# Reading a minibinder's interface with a DUF4333 protein

An isoleucine on a target loop, ringed by binder side chains, marks this site on a DUF4333 domain-containing protein from Nocardiopsaceae. All structures and binding effects here are computed predictions, not measurements.

Target sequence: MMTNPARTRRIALGLAAAGSALALAACSGAEEPPATDAPDPVEEVVEEETAEAATEDFNQGPIPDAEPELDVSGLPPEPATDAPLGDRIAWEALEQVATFAKVNDPDATYECPEIAGEEGESATCTVTFLGEPFEYTITIESSGILINYQAELHDGPLIREVVEDSLRASENTEYVLCDMDADLVRGETDTDAPFTCQSLDEESGTVSEHTLSISMYGAFSFFPV

Starting minibinder: GPATKYLLQLPPEHLDAIAERAREIAGPKGVLDDAELDRAVAEAMDYLRANGYEDVTEEEARELVVMVARLAGIKVNAKNAPVRR

Here is the predicted structure of the unmutated complex.
């Protein structure tokens, strides 16, 4: 029933660090948390609780209607189709870094060495974006009506506000917090970021921790820990 | 991982011709759907072959048409379009 000696089981205990803990508890009639058998909430069972103190530990912001994407109208003009190939590829490099970042930098610089466009030719371009240099490597595969080249952005700028908004959209919550050492952190493409993020489900009070990666195209993947 | 990228390498007159035809196919709505993109690609291949680009593949022509349409302000809302940003 309500009171039972089970609680005392532990009383006689609390002290005996040695470990006969059980007998005392039998009496929980129900003060005991039957919860020992509680199963079981599957992780998909969402409980309806909001914890105000817990929300203060998070960065609150509106849930975006969609995952953040780059506003391409903020890019500088694309070079003409008859511009030097190095200039055309440098603009592609800027587009790639900005797409990764999901923000524009009107002060960005972007430069490739001269590129002849011969099959097998390789080059490294540099984009300076939000004050940081990023490398974009290419290899020319073929040349015809189109130049076909392989490109790789090895790392790009992870922006706290962007990452957190992406998580808000992904987890459908206003409350997130990424453990980033700065508001801009370098992230290798298709590799776990050097930090994790937390989200709070207001209805259940559950805090979830996520690892994340981002493709060179800006696609975030969040994974529960 | 590395990605495959394409850049246009045609003279402007050929790009303009392909763009003009894509606009005619899209019509007043200014959008290429699946069937309209297929037509634009087929016509671009015929055009390119007639102008000395005999080895053009359908994949190349599809990439070209999508790139040219977007530069011309024609929306491409087709599932058979290459993914491009």
């Amino acid at each position: 029933m309500m009171t039972n000696p089970a609680r005392t089981r532990r009383i006689a205990l609390g002290l005996a660090a040695a470990g006969s803990a059980l007998a005392l508890a039998a009496c929980s009639g129900a003060e005991e948390p039957p919860a020992t058998d509680a199963p079981d909430p599957v992780e998909e069972v969402v409980e309806e609780e909001t914890a105000e103190a817990a929300t203060e530990d998070f960065n609150q912001g509106p849930i975006p209607d969609a995952e953040p994407e780059l506003d391409v109208s903020g890019l500088p003009p694309e070079p003409a189709t008859d511009a030097p190939l190095g200039d055309r590829i440098a603009w592609e490099a800027l587009e790639q870094v900005a797409t990764f970042a999901k923000v524009n930098d009107p002060d960005a610089t972007y430069e490739c060495p001269e590129i002849a466009g011969e099959e097998g030719e390789s080059a490294t371009c540099t984009v300076t974006f939000l004050g940081e240099p990023f490398e974009y490597t290419i290899t020319i595969e073929s040349s015809g009506i189109l130049i076909n080249y392989q490109a790789e952005l090895h790392d790009g700028p992870l922006i706290r506000e962007v990452v957190e908004d992406s998580l808000r959209a992904s987890e459908n919550t206003e409350y997130v917090l990424c453990d980033m050492d700065a508001d801009l952190v370098r992230g290798e493409t298709d590799t776990d970021a050097p930090f994790t993020c937390q989200s709070l489900d207001e209805e259940s009070g559950t805090v979830s921790e996520h690892t994340l990666s981002i493709s060179m195209y800006g696609a975030f993947s969040f994974f529960p820990v | 991982g590395p990605a495959t990228k394409y850049l246009l390498q045609l003279p402007p007159e050929h790009l303009d011709a392909i763009a003009e035809r894509a606009r005619e196919i899209a019509g007043p709505k200014g959008v290429l759907d699946d069937a309209e993109l297929d037509r634009a690609v087929a016509e671009a291949m015929d055009y390119l072959r007639a102008n000395g680009y005999e080895d053009v593949t359908e994949e190349e022509a599809r990439e070209l048409v999508v790139m040219v349409a977007r530069l011309a302000g024609i929306k491409v809302n087709a599932k058979n379009a290459p993914v491009r940003r």

That isoleucine is the target's Ile145. Beside it, binder residues 3 to 8 form a strand that pairs with the target's backbone at Ile147, Tyr149 and Ala151, while the binder's third helix covers target Ile145 and Leu146. Each round makes one swap in the template, the best binder so far, and only an improvement is carried forward.

## The paired strand and its flanking loops

Round 1. Would one expect p.Tyr6Trp, in the binder's strand, to bind less well than the template?

Result: No, comparable binding is expected. Both rings lie against target Leu146 and Asn148, and the larger one finds no new partner. Tyr6 stays.

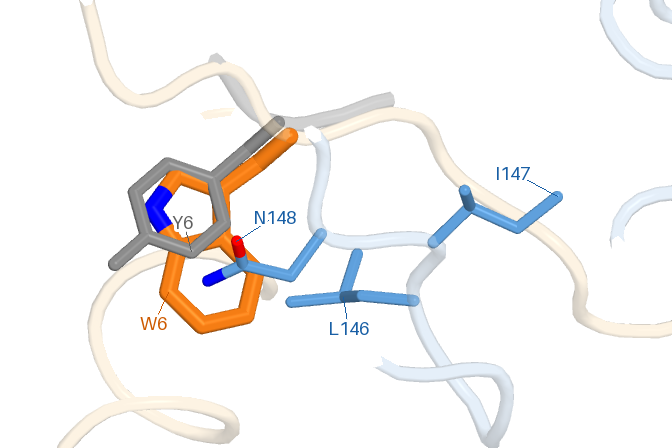
The p.Tyr6Trp swap, with the old side chain gray, the new one orange, and target Leu146, Ile147 and Asn148 blue. Only one of the repeated predictions is pictured each time, with dashes for its possible hydrogen bonds; the text counts only contacts that most of the models share.

Round 2. Does p.Lys5Gly, also in the strand, make the binder stickier?

Result: No, it is predicted to be less sticky. Glycine keeps the backbone pairing with target Tyr149 but gives up lysine's hydrogen bond to Gln96 and its packing against Tyr149 and Ala151. Binder Pro2 and Leu64 lose contacts too, so the cost in this template may not be purely local.

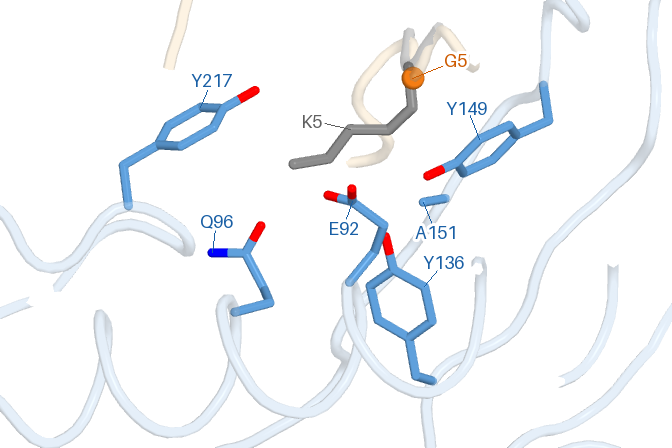
The p.Lys5Gly swap near target Gln96, Tyr149 and Ala151.

Round 3. Does p.Gln9Leu, in the loop after the strand, hurt binding?

Result: Yes, predicted binding suffers. Leucine retains the backbone bond to target Ile145 and the contact with Ile147, but cannot make glutamine's hydrogen bonds to Ser143 and the Gly144 backbone. This target loop seems to favor a polar partner.

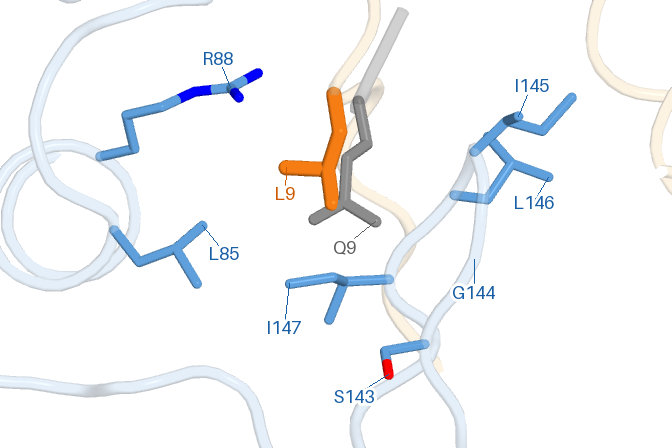
The p.Gln9Leu swap beside target Ser143, Gly144, Ile145 and Ile147.

Round 4. What does p.Pro2Arg, just before the strand, do to the interaction?

Result: Nothing notable; the modelled interaction holds. Arginine adds a salt bridge to target Glu152, which proline only touches, and binder Gly1 gains hydrogen bonds to target Leu153 and Thr189. Such bonds may be worth little at a mobile chain end, where water competes.

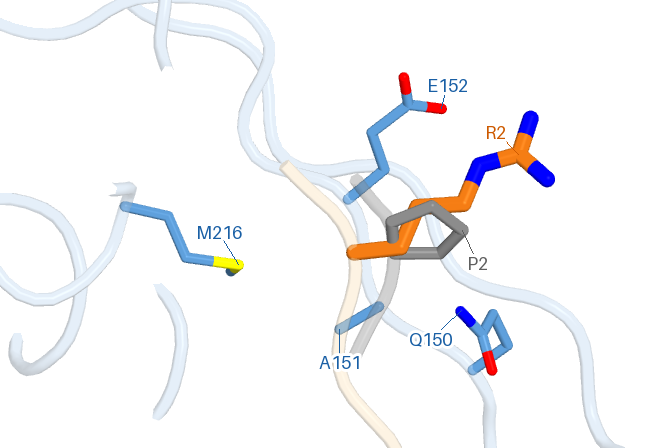
The p.Pro2Arg swap near target Glu152 and Met216.

Round 5. Keep or toss p.Pro2Lys, at the same position?

Result: Either, as predicted binding is unaffected. Lysine rests against target Glu152 without a salt bridge, and binder Gly1 makes the same new bonds. Neither positive residue helps, so Pro2 stays.

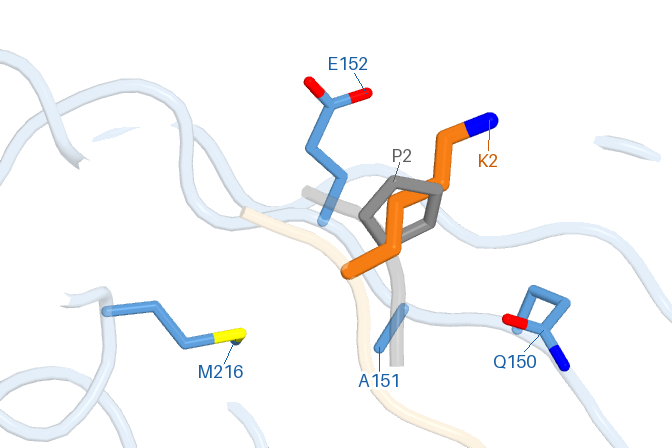
The p.Pro2Lys swap near target Ala151 and Glu152.

## The binder's tail

Round 6. Is p.Arg85Glu, at the binder's C-terminus, predicted to bind less well than the template?

Result: No, similar binding is predicted. Glutamate leans on target Tyr217 as arginine does, suggesting that this contact is indifferent to charge.

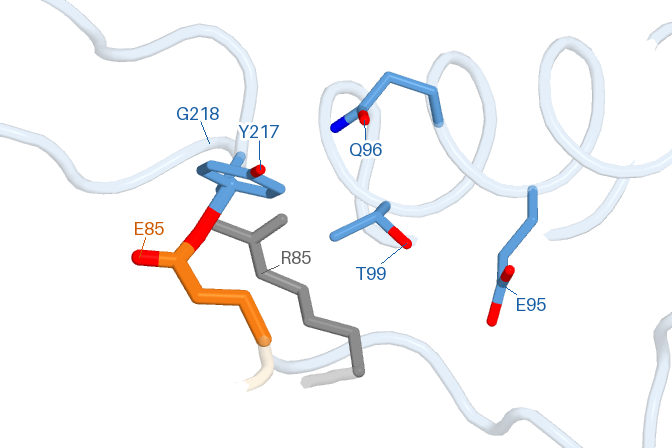
The p.Arg85Glu swap near target Gln96 and Tyr217.

## Along the target's loop and strand

Round 7. Does p.Leu8Ile, at the end of the binder's strand, make it stickier?

Result: Yes, it is predicted to be stickier, and Ile8 enters the template. The backbone hydrogen bond to target Arg88 persists, and isoleucine reaches target Leu146 as binder Leu64 loses touch with it. Isoleucine branches at its beta carbon, a shape that suits strands and may steady this segment.

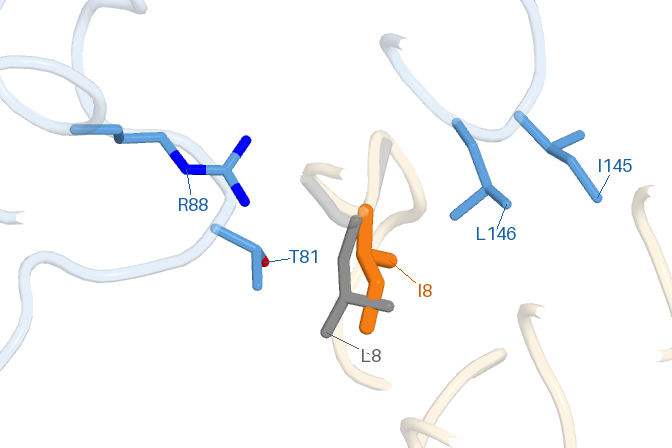
The p.Leu8Ile swap with target Arg88 and Leu146.

Round 8. Does p.Val56Leu, in the loop before the third helix, harm binding?

Result: Yes, computed binding weakens. In this template valine only grazes target Ile145, whereas leucine presses against it. Closer contact does not explain the loss; perhaps the longer side chain fits the binder's own loop poorly.

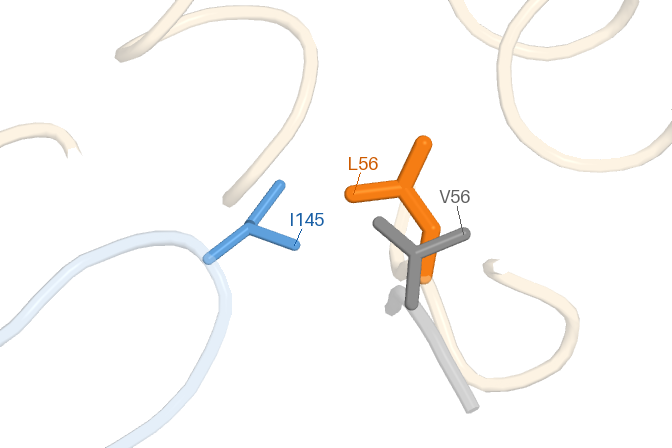
The p.Val56Leu swap beside target Ile145.

Round 9. What does p.Gln9Asn do to the interaction?

Result: It tightens the predicted interaction, and Asn9 joins the template. The shorter amide drops the hydrogen bond to target Ser143 but keeps those to the Gly144 and Ile145 backbones. It also nestles against Leu146, alongside Ile145 and Ile147, while binder Ile8 loses its Leu146 contact. A compact polar group apparently fits this loop more snugly.

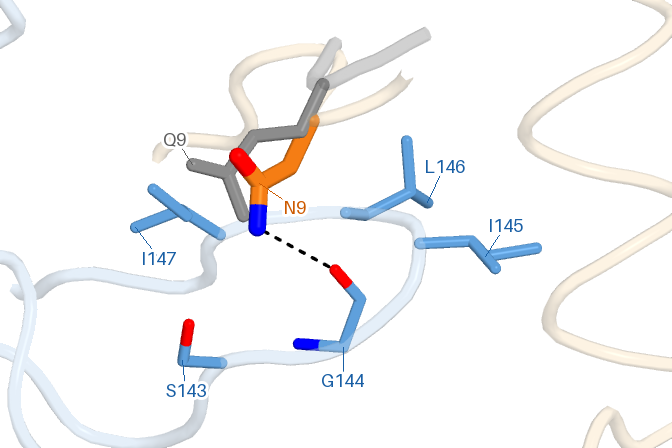
The p.Gln9Asn swap along target Ser143 to Ile147.

Round 10. Keep or toss the strand swap p.Lys5Ile?

Result: Either; modelled binding is about the same, and Lys5 stays. Isoleucine loses the hydrogen bond to target Gln96 and the contact with Ala151, yet still pairs and packs with Tyr149. The Gln96 bond therefore looks dispensable here.

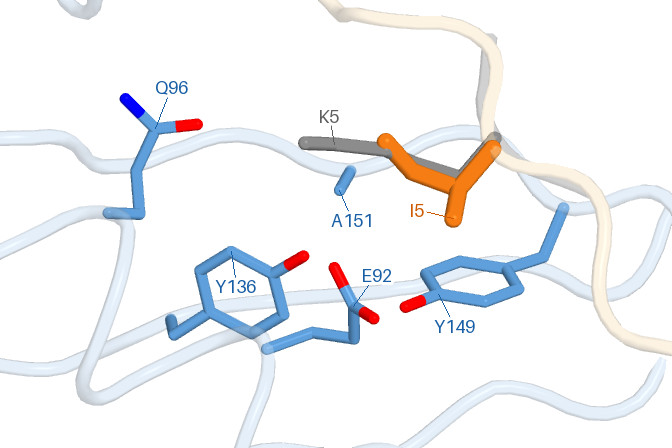
The p.Lys5Ile swap near target Gln96, Tyr149 and Ala151.

Round 11. Would one expect the loop variant p.Asn9Phe to bind less well than the template?

Result: Yes, it is expected to bind more weakly. The ring reaches target Asp82 and Leu85, and binder Leu10 gains backbone bonds to target Thr81. However, position 9 loses its hydrogen bond to target Gly144 and its packing with Ile145 and Leu146, which the new contacts apparently cannot replace.

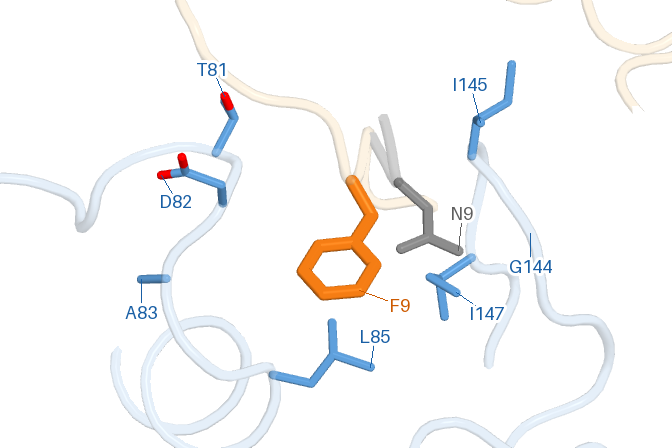
The p.Asn9Phe swap among target Asp82, Leu85, Gly144 and Ile147.

Round 12. Does p.Lys5Gly make the current template stickier?

Result: No, it is predicted to be about equally sticky, so Lys5 remains. Again only the backbone bond to target Tyr149 survives at this position, but unlike in round 2, no contacts vanish elsewhere. With Ile8 and Asn9 present, the binder may depend less on this side chain.

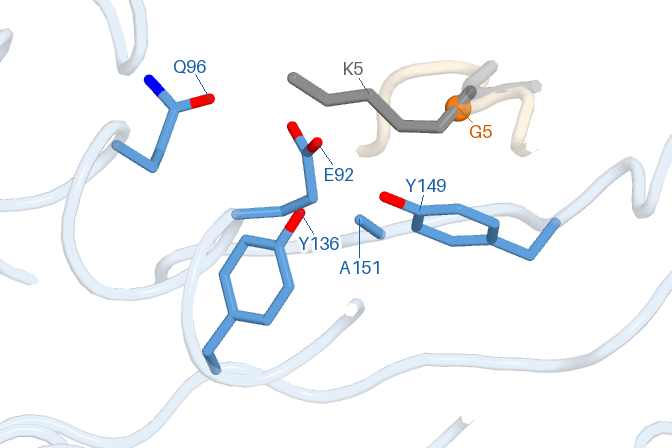
The p.Lys5Gly swap near target Glu92, Gln96 and Tyr149.

## The third helix and the neighboring strand end

Round 13. Does p.Glu63Arg, in the binder's third helix, hurt binding?

Result: No, it is predicted to help, and Arg63 enters the template. Both side chains lie against target Leu146 and no salt bridge appears, so the contacts leave the gain unexplained. One possibility is that this acidic target prefers a positive charge nearby.

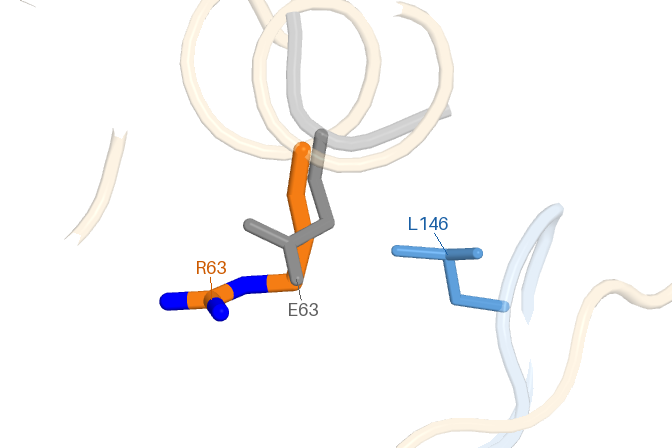
The p.Glu63Arg swap beside target Leu146.

Round 14. What does p.Ile8Tyr, at the strand's end, do to the interaction?

Result: It loosens the modelled interaction. Tyrosine keeps the backbone bond to target Arg88 and touches Thr81, while binder Met67 meets target Leu146. These additions do not account for the decline, but a compact, beta-branched residue may suit the position better than a bulky ring.

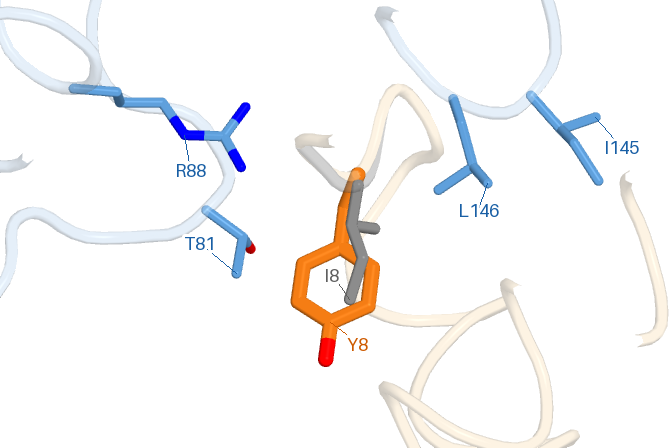
The p.Ile8Tyr swap with target Thr81, Arg88 and Leu146.

Round 15. Keep or toss p.Leu71Lys, farther along the third helix?

Result: Either, since predicted binding hardly moves; Leu71 stays. Leucine has no lasting contact with the target, whereas lysine forms a salt bridge with its Glu78. The attraction may only repay the cost of pulling the charges from water.

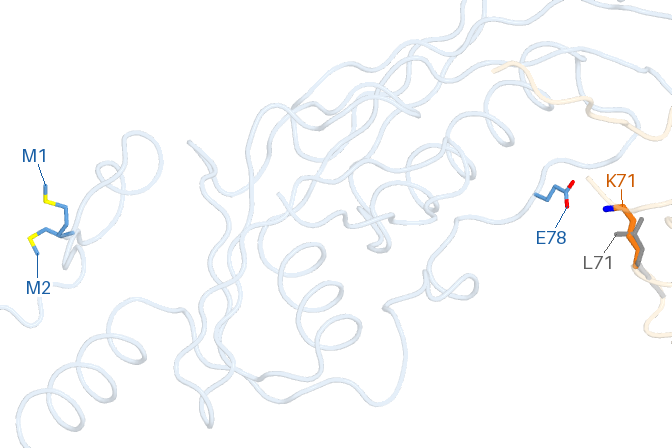
The p.Leu71Lys swap with target Met1, Met2 and Glu78.

## The tail, the strand and the adjoining loop

Round 16. Is p.Arg85Trp, in the tail, expected to bind less well than the template?

Result: No, comparable binding is expected, and Arg85 stays. In this template arginine forms a salt bridge with target Glu92, while tryptophan finds no settled partner. As in round 6, the terminal side chain seems to contribute little.

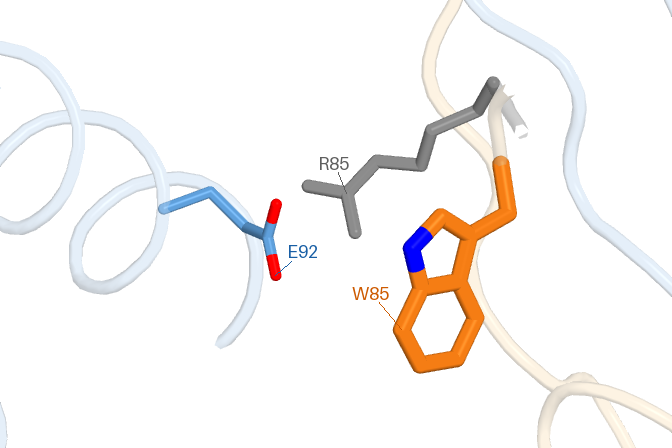
The p.Arg85Trp swap near target Glu92.

Round 17. Does p.Thr4Ser, early in the strand, make the binder stickier?

Result: No, its computed grip is much the same, and Thr4 stays. Threonine hydrogen-bonds to target Gln150 and serine to Asn148, apparently an even trade between neighboring amides.

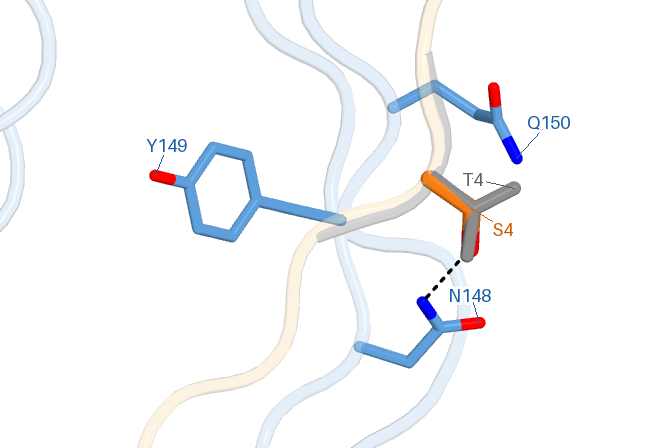
The p.Thr4Ser swap with target Asn148, Tyr149 and Gln150.

Round 18. Does the loop swap p.Asn9Tyr hurt binding?

Result: Yes, predicted binding falls. Like phenylalanine, tyrosine meets target Asp82 and Leu85, and binder Leu10 bonds to target Thr81. Its hydroxyl does not restore the hydrogen bond to target Gly144, suggesting that a polar group helps only when suitably placed.

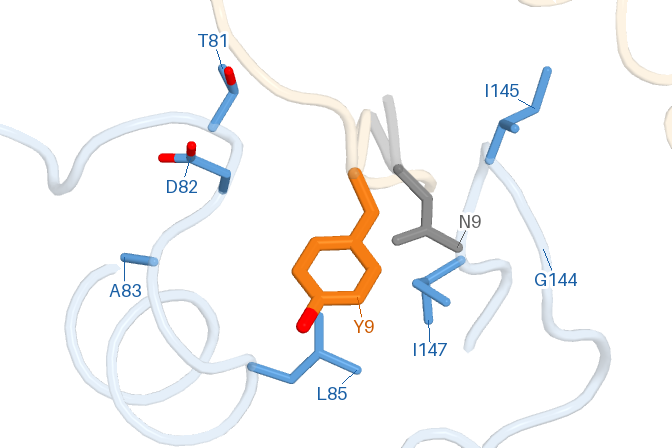
The p.Asn9Tyr swap among target Asp82, Leu85, Gly144 and Ile147.

## The whole interface

The best design combines p.Leu8Ile, p.Gln9Asn and p.Glu63Arg. It is predicted to bind far better than the start, and its interface is modelled with confidence.

Final sequence: GPATKYLINLPPEHLDAIAERAREIAGPKGVLDDAELDRAVAEAMDYLRANGYEDVTEEEARRLVVMVARLAGIKVNAKNAPVRR

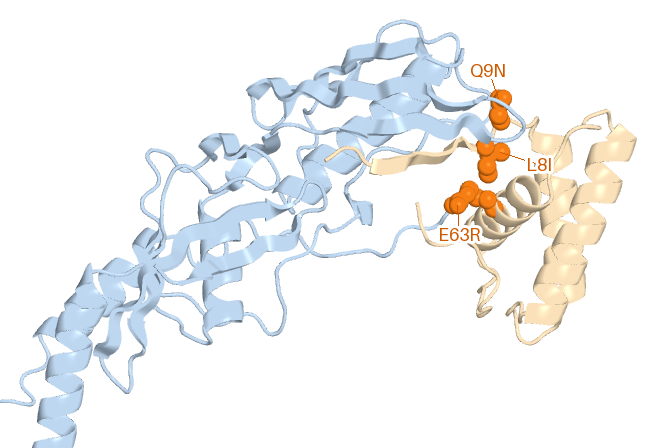
The final complex, with the target pale blue, the binder pale orange and the changed side chains Ile8, Asn9 and Arg63 as orange spheres.

The predictions favor a binder whose Ala3, Lys5, Leu7 and Asn9 pair through their backbones with target Ala151, Tyr149, Ile147 and Ile145. Binder Leu7 sits against target Arg88, Ile89, Glu92 and Tyr149, while binder Leu10, Tyr53, Val56, Glu60 and Leu64 surround target Ile145. Of these packing residues, only Val56 is tested.

The preferred side chains are beta-branched isoleucine at binder position 8, a short amide at 9 that reaches the target's Gly144 backbone, and arginine rather than glutamate at 63. Positions 2, 4, 6, 71 and 85 tolerate the swaps tried, and extra peripheral salt bridges bring no predicted gain. The predictions argue against leucine or aromatic rings at 9, tyrosine at 8 and leucine at 56, and for caution with glycine at 5, whose cost depends on the rest of the binder.